Q: A tryptophan sits on a loop of the target, Actin-binding Rho-activating protein, and a 92-residue minibinder lies against it.

The target sequence: MRGKDAHAHIGKEMEELCLVIRNTGKKEQDGQVRITFKQLFDRYVTISNKLVGVLLRARKYGLVDFEGEMLWQGKDDSVVITLFEDKDYPGIS

The starting binder: MSIEELEELMREILRMLNRGELSDEEILRMFERLRRELEKLMRRIEEEGDSDEEIIQKIRYLIDGIEYWMDEVEERIARRRGRKSRSKKKRR

Folding the sequences together gives this model.
């Protein structure tokens, strides 16, 4: 049985993801930060093996956006992930 | 058995999930089996003594995506059961 706090725990991982994207990606003229999946994947090799799950959850909560139902390493290396800087972390409680 | 075949199976499971072709419980079973096959593959690669870290990380990311979608399906099942046990949606 999945734990009752799974979403709350993943929220901390989403905050970490946003920091990594902000520090590694490129802030563009619209004020949003963009990074390819390949660049982010390379950074996460030494951080965590949960990158794909955290990205999917962050998109669900409106913190990032990218195309596709999944991020397939190799095939999706060039997929752009956009961090929306003007959104507060929504709070999963 | 190969990473490419397991990737394709995951894509097919996601397609079936989105089209509603299988019950949520069947989808969960398929994801659990796929996760086990990916874990077995990862162990075989590690046992070869010449581990390809890039492929191992690819397997880990596939498992991670599987766990996300399993959570989504489980939430859907729980919401359906919770809706049935609640009275009317309108309180006032």
């Amino acid at each position: 049985m999945r734990g009752k706090d799974a979403h709350a725990h993943i929220g901390k991982e989403m905050e970490e993801l946003c920091l990594v994207i902000r520090n590694t990606g490129k802030k563009e003229q619209d004020g949003q930060v963009r990074i390819t999946f390949k660049q982010l994947f390379d950074r996460y090799v030494t951080i965590s093996n949960k990158l794909v799950g955290v990205l999917l959850r962050a998109r669900k909560y409106g913190l990032v956006d990218f195309e596709g139902e999944m991020l397939w390493q190799g095939k999706d290396d060039s997929v752009v992930i956009t961090l929306f800087e003007d959104k507060d972390y929504p709070g999963i409680s | 058995m190969s990473i490419e075949e397991l990737e394709e199976l995951m894509r097919e499971i996601l397609r079936m999930l989105n089209r509603g072709e299988l019950s949520d419980e069947e989808i969960l079973r398929m994801f659990e089996r796929l996760r086990r096959e990916l874990e077995k593959l990862m162990r075989r690669i590690e046992e070869e003594g010449d581990s390809d870290e890039e492929i191992i990380q690819k397997i880990r990311y596939l498992i991670d995506g599987i766990e996300y979608w399993m959570d989504e399906v489980e939430e859907r099942i729980a919401r359906r059961r919770g809706r049935k046990s609640r009275s009317k949606k309108k309180r006032r």

How do they meet?

A: The binder's first and third helices surround that tryptophan, the target's Trp72. The third also runs along the target's Phe41, Val52, Leu56, Arg57 and Lys60. All structures here are computed, as are the outcomes judged from their interfaces; nothing is measured.

Q: Each trial modifies the current lead, initially the starting binder. What does M10R + K58T do?

A: Predicted binding is greatly reduced. The binder's Met10, on the first helix, lies against the target's Met70 and Trp72, and its Lys58, on the third, against Gln73. The variant has no reliable placement. A charge may suit that hydrophobic patch poorly, but either replacement could be responsible.

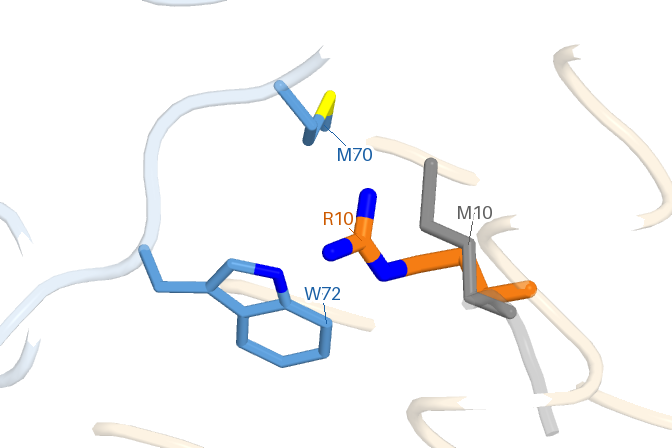
M10R beside the target's Met70 and Trp72, with the old side chain gray, the new one orange and target residues blue. Dashes in these pictures mark polar contacts in a single prediction; a bond that most other predictions lack is treated as absent in the text.

Q: And Y68L + E74D, on the third helix?

A: This is a large predicted loss. The binder's Tyr68 rests on the target's Leu56 and Arg57, while its Glu74 has no lasting contact. The variant's position is uncertain. Losing the ring is the likelier cause, though it is not isolated.

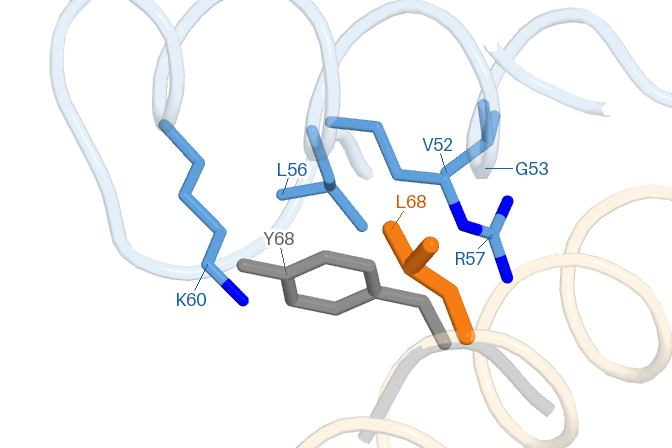
Y68L near the target's Leu56 and Arg57, with the variant laid onto the earlier pose.

Q: What about Y68F + E75R?

A: The modelled interface improves, making this the current lead. The binder's Phe68 keeps the packing on Leu56 and Arg57 without a hydroxyl. Its Arg75 trades a salt bridge with the target's Lys60 for a like charge nearby, which hardly explains a gain. Elsewhere, the binder's Tyr61 leaves Asn49 and Leu51 for Met70 and a hydrogen bond to the Leu71 backbone, and its Asp64 gains Val52. Neither replacement can be credited alone.

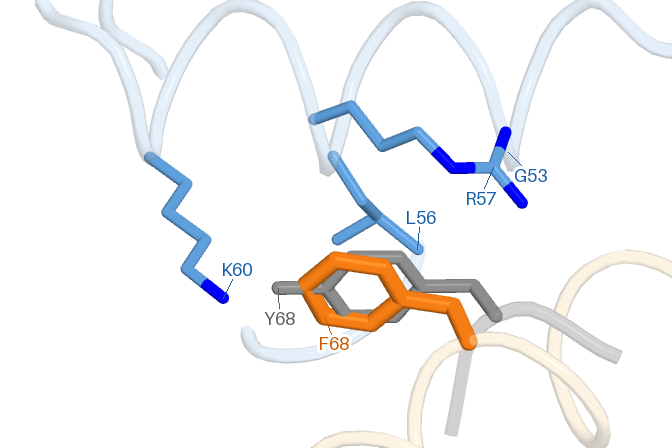
Y68F with the target's Gly53, Leu56, Arg57 and Lys60.

Q: How does G65Y fare?

A: It is much less likely to bind, by the model. The binder's Gly65, midway along the third helix, just grazes the target's Val52 and Met70. With tyrosine, no convincing complex emerges, probably because there is no room for a ring.

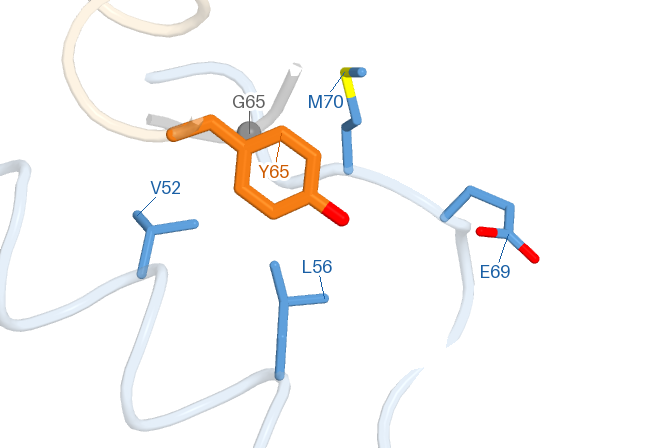
G65Y among the target's Val52, Leu56, Glu69 and Met70.

Q: What happens with R11Y + R60H?

A: Predicted binding is sharply reduced. The binder's Arg11 lies against the target's Trp72, despite the like charge of Lys75 nearby, and its Arg60 brushes Asn49. The variant cannot be placed with confidence, so contacts cannot show which arginine is missed.

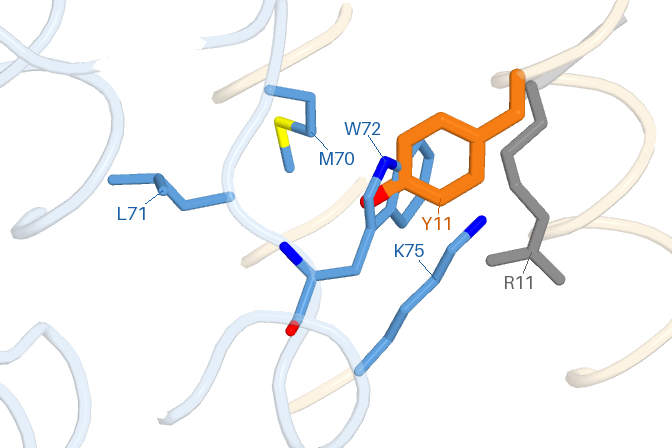
R11Y near the target's Trp72 and Lys75, with the variant laid onto the earlier pose.

Q: And R60Y + L62V?

A: The modelled interface deteriorates. The binder's Tyr60 packs more fully on the target's Asn49, but Val62 only skims Met70 and Trp72, whereas Leu62 sits firmly on the tryptophan. The binder's Leu14 also loses Trp72, and its Tyr61 loses Met70 and the Leu71 hydrogen bond. Thinner cover around the tryptophan plausibly outweighs the added contact.

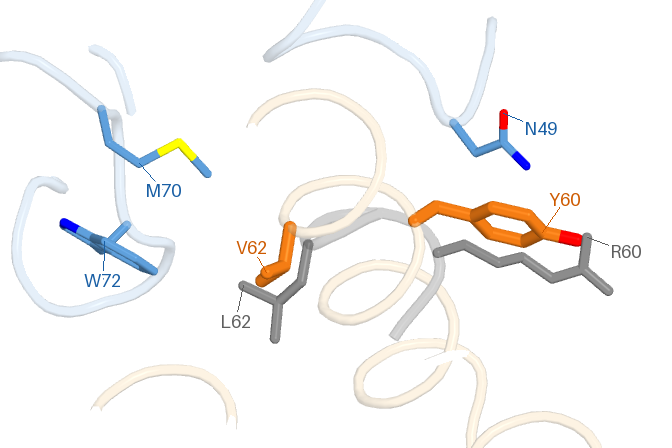
L62V and R60Y with the target's Asn49, Met70 and Trp72.

Q: What does R75D do?

A: It is expected to be a weaker binder, although Asp75 replaces the like-charge pairing with a salt bridge to the target's Lys60. The binder's Tyr61 returns to Asn49 and Leu51, giving up Met70 and Leu71, and its Asp64 loses Val52. That rearrangement may cost more than the bridge provides.

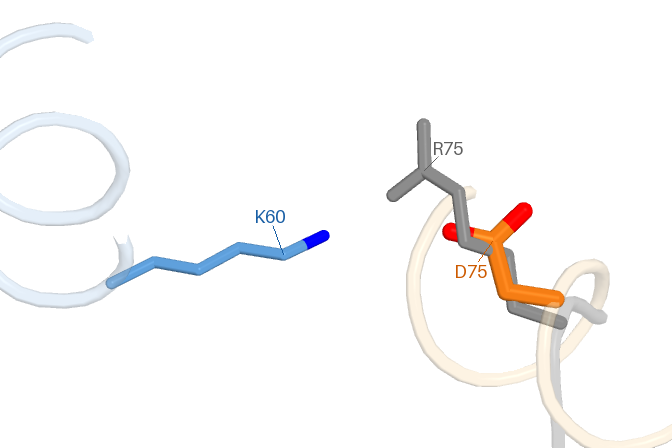
R75D beside the target's Lys60.

Q: What comes of F68Y + E72Y?

A: A large predicted loss. Tyr68 still lies on the target's Leu56 and Arg57, but the binder's Tyr72 finds no stable partner, whereas Glu72 packs against Lys60 and forms a salt bridge with it. The binder shifts, and its Leu14 leaves the target's Trp72. The missing bridge is the stronger suspect.

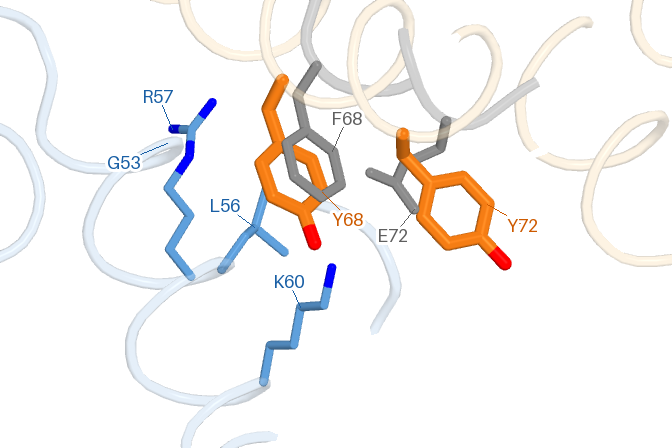
F68Y and E72Y with the target's Gly53, Leu56, Arg57 and Lys60.

Q: And F68I?

A: Predicted binding is greatly reduced. The binder's Phe68 covers the target's Leu56 and Arg57, but isoleucine yields no dependable pose. Hydrophobicity alone seems insufficient: a flat ring can lie along an arginine in a way that neither isoleucine nor leucine matches.

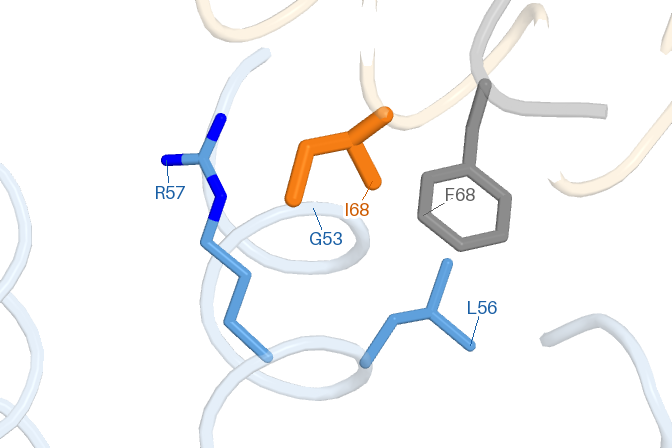
F68I beside the target's Gly53, Leu56 and Arg57.

Q: How about R11T + Q57L?

A: The modelled interface deteriorates badly. The binder's Leu57 packs on the target's Asn49, which Gln57 only brushes, and its Tyr61 gains that contact too. However, the short Thr11 scarcely reaches Trp72, and Leu14 loses it. Arginine's reach to the tryptophan may matter more than relieving repulsion from the target's Lys75.

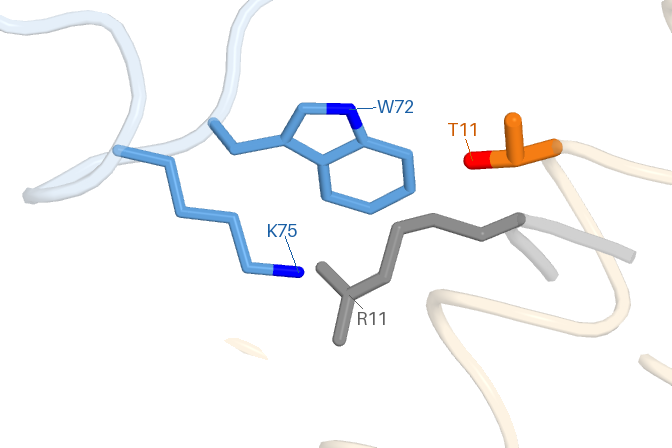
R11T with the target's Trp72 and Lys75.

Q: What about E7N + L14R, on the first helix?

A: This variant is far less likely to bind, by the model. The binder's Glu7 lightly touches the target's Trp72, and its Leu14 packs against it. The variant has no trustworthy placement. Arginine at 14 may bring unwelcome charge near the target's Lys75, though the replacements are not separated.

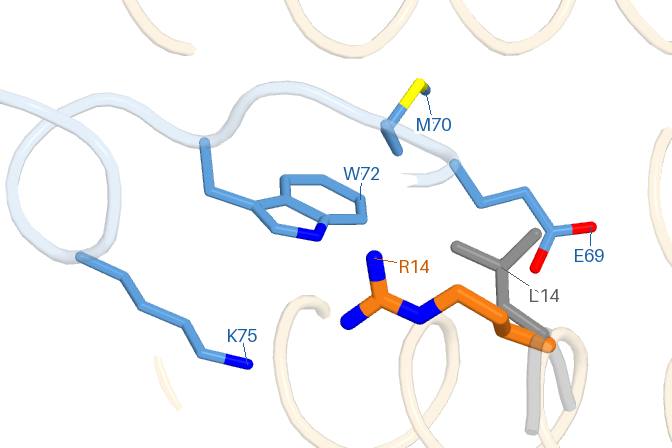
L14R among the target's Glu69, Met70, Trp72 and Lys75.

Q: And K40A + Y61Q?

A: A much weaker binder is expected. Position 40, on the binder's second helix, has no persistent target contact either way. Its Gln61 keeps the target's Phe41 and Val52, but loses Met70 and Gln73 and swaps the Leu71 hydrogen bond for backbone bonds to Asn49, Leu51 and Val52. The binder's Asp64 also loses Val52. Those bonds apparently cannot substitute for the ring's bulk.

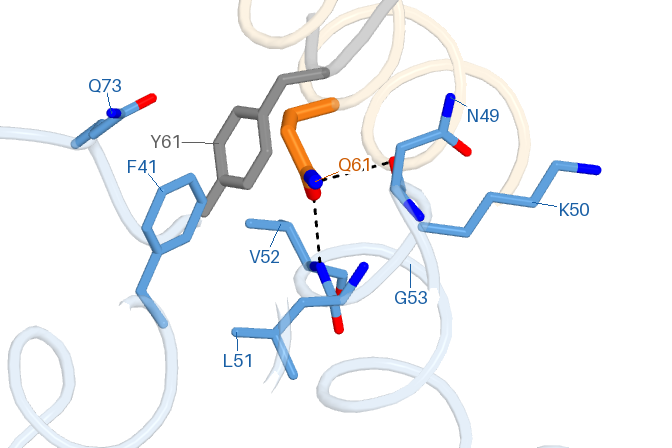
Y61Q among target residues including Phe41, Asn49, Leu51, Val52 and Gln73.

Q: What does K58W do?

A: Predicted binding is improved, and this becomes the current lead. The binder's Lys58 hardly reaches the target's Gln73, whereas Trp58 packs against Phe41, Trp72 and Gln73, probably filling space between the aromatic rings. The binder's Glu54 gains Phe41 and a hydrogen bond to Gln73, though it nears the like-charged Asp42. The gain comes despite Leu14 leaving Trp72 and Tyr61 leaving Met70 and Leu71.

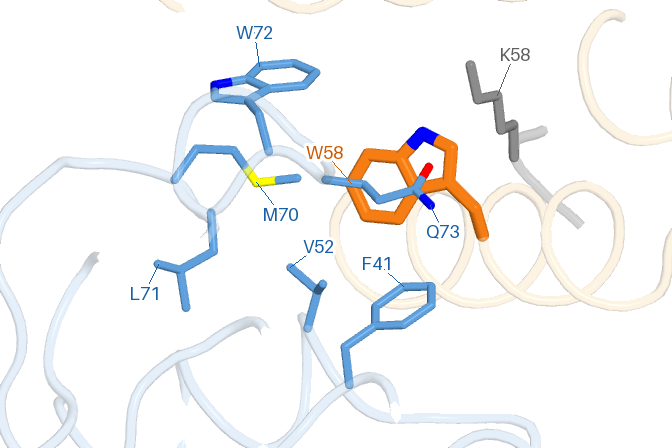
K58W among target residues including Phe41, Trp72 and Gln73.

Q: How does Y61N fare?

A: The predicted loss is large. In the current lead, the binder's Tyr61 packs on the target's Phe41 and the stretch from Asn49 to Val52, and hydrogen-bonds to the backbones of Tyr44 and Ser48. Asn61 keeps only Val52. The binder's Glu54 also loses Phe41, and its Gln57 loses a bond to Ser48. Like glutamine, asparagine seems too small for this pocket.

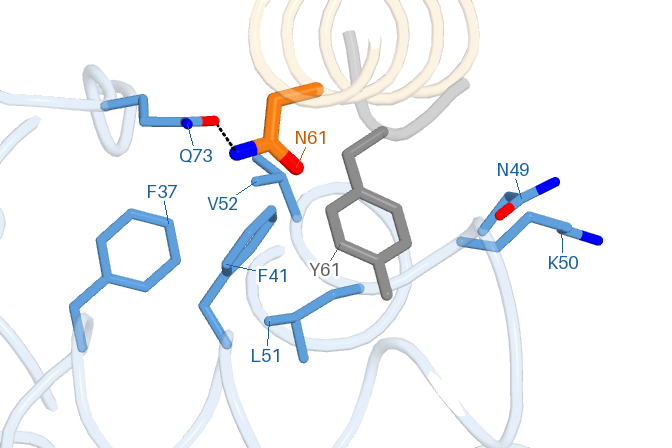
Y61N among target residues including Phe41, Asn49, Lys50, Leu51 and Val52.

Q: And E72Q?

A: The modelled interface deteriorates sharply. The binder's Gln72 loses both the salt bridge and the packing with the target's Lys60. The pose moves, and the binder's distant Glu54 parts from Phe41 and Gln73. Since glutamine is about glutamate's size, the charge is probably what holds this end, consistent with the tyrosine result.

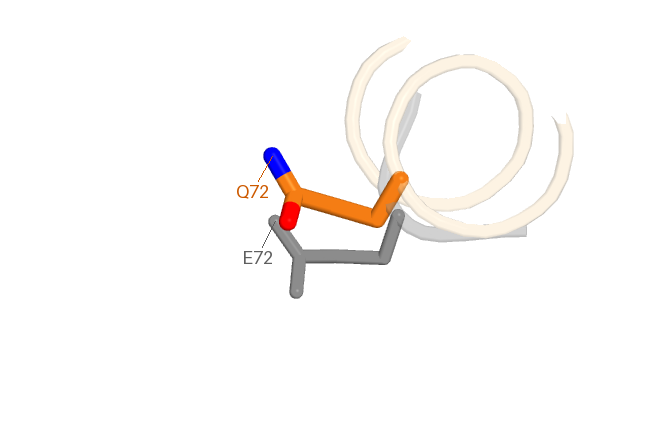
E72Q with the old binder laid onto the new pose and no target residue close enough to draw.

Q: What about D64E + R75A?

A: It is less likely to bind, by the model. Like Asp64, the binder's Glu64 packs on the target's Lys50 and Gly53 and bonds to the Leu51 and Gly53 backbones, but its Val54 bond moves to Val52. Ala75 removes the like charge near Lys60 and contacts nothing steadily. The shorter acid may fit this backbone better, but the contacts do not settle the cause.

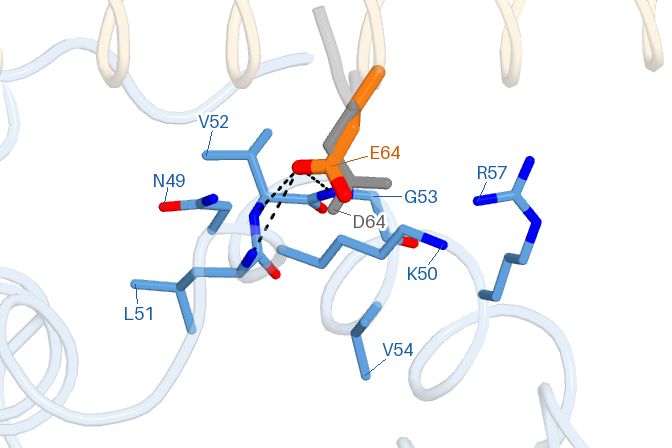
D64E along the target's stretch from Asn49 to Val54, with Arg57.

Q: And M10F + R75E?

A: This is expected to be a stronger binder, and it becomes the current lead. The binder's Phe10 contacts the target's Met70 and Trp72, as Met10 does, perhaps more snugly with its rigid ring. Glu75 restores the salt bridge to Lys60. Credit cannot be divided, especially as aspartate makes that bridge too and still brings a predicted loss.

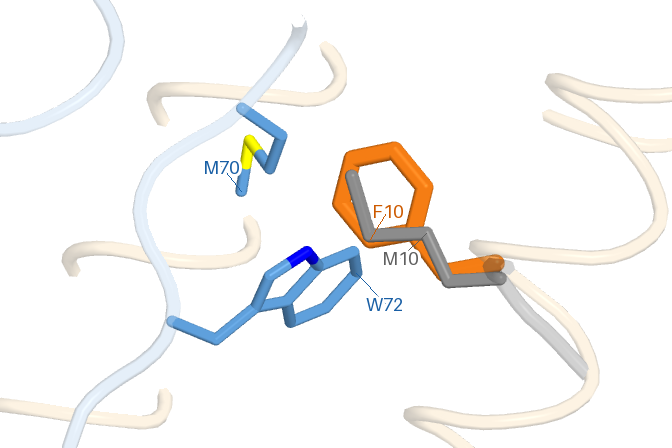
M10F against the target's Met70 and Trp72.

Q: Which design is best overall?

A: This one, carrying M10F + K58W + Y68F, with position 75 back at its original glutamate. Its predicted binding is greatly improved over the start, and its interface is modelled with confidence.

Its sequence: MSIEELEELFREILRMLNRGELSDEEILRMFERLRRELEKLMRRIEEEGDSDEEIIQWIRYLIDGIEFWMDEVEERIARRRGRKSRSKKKRR

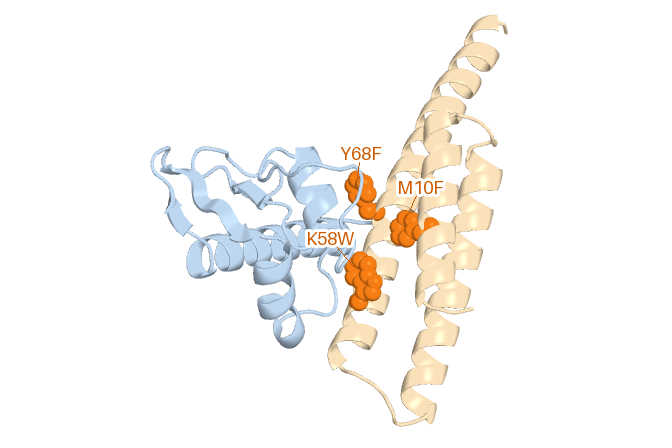
The whole final complex, with the target pale blue, the binder pale orange and side chains that differ from the start as orange spheres.

Q: What does this target want from a binder?

A: The predictions favor large aromatics along the binder's third helix: Trp58 against the target's Phe41 and Trp72, Tyr61 between Phe41 and the Asn49 loop, and Phe68 over Leu56 and Arg57. They favor the binder's Glu72 paired with the target's Lys60, and keeping Gly65 where space appears tight.

On evidence from paired replacements, they also favor surrounding the target's Trp72 with Phe10, Arg11 and Leu62, retaining Leu14 nearby, and leaving Asp64 against the backbone around Gly53. The best charge at binder position 75 remains unclear.

The things to avoid in the binder are smaller polar residues at 61, aliphatic residues at 68, a bulky ring at 65, a neutral residue at 72 and, more tentatively, positive charge at 10 or 14.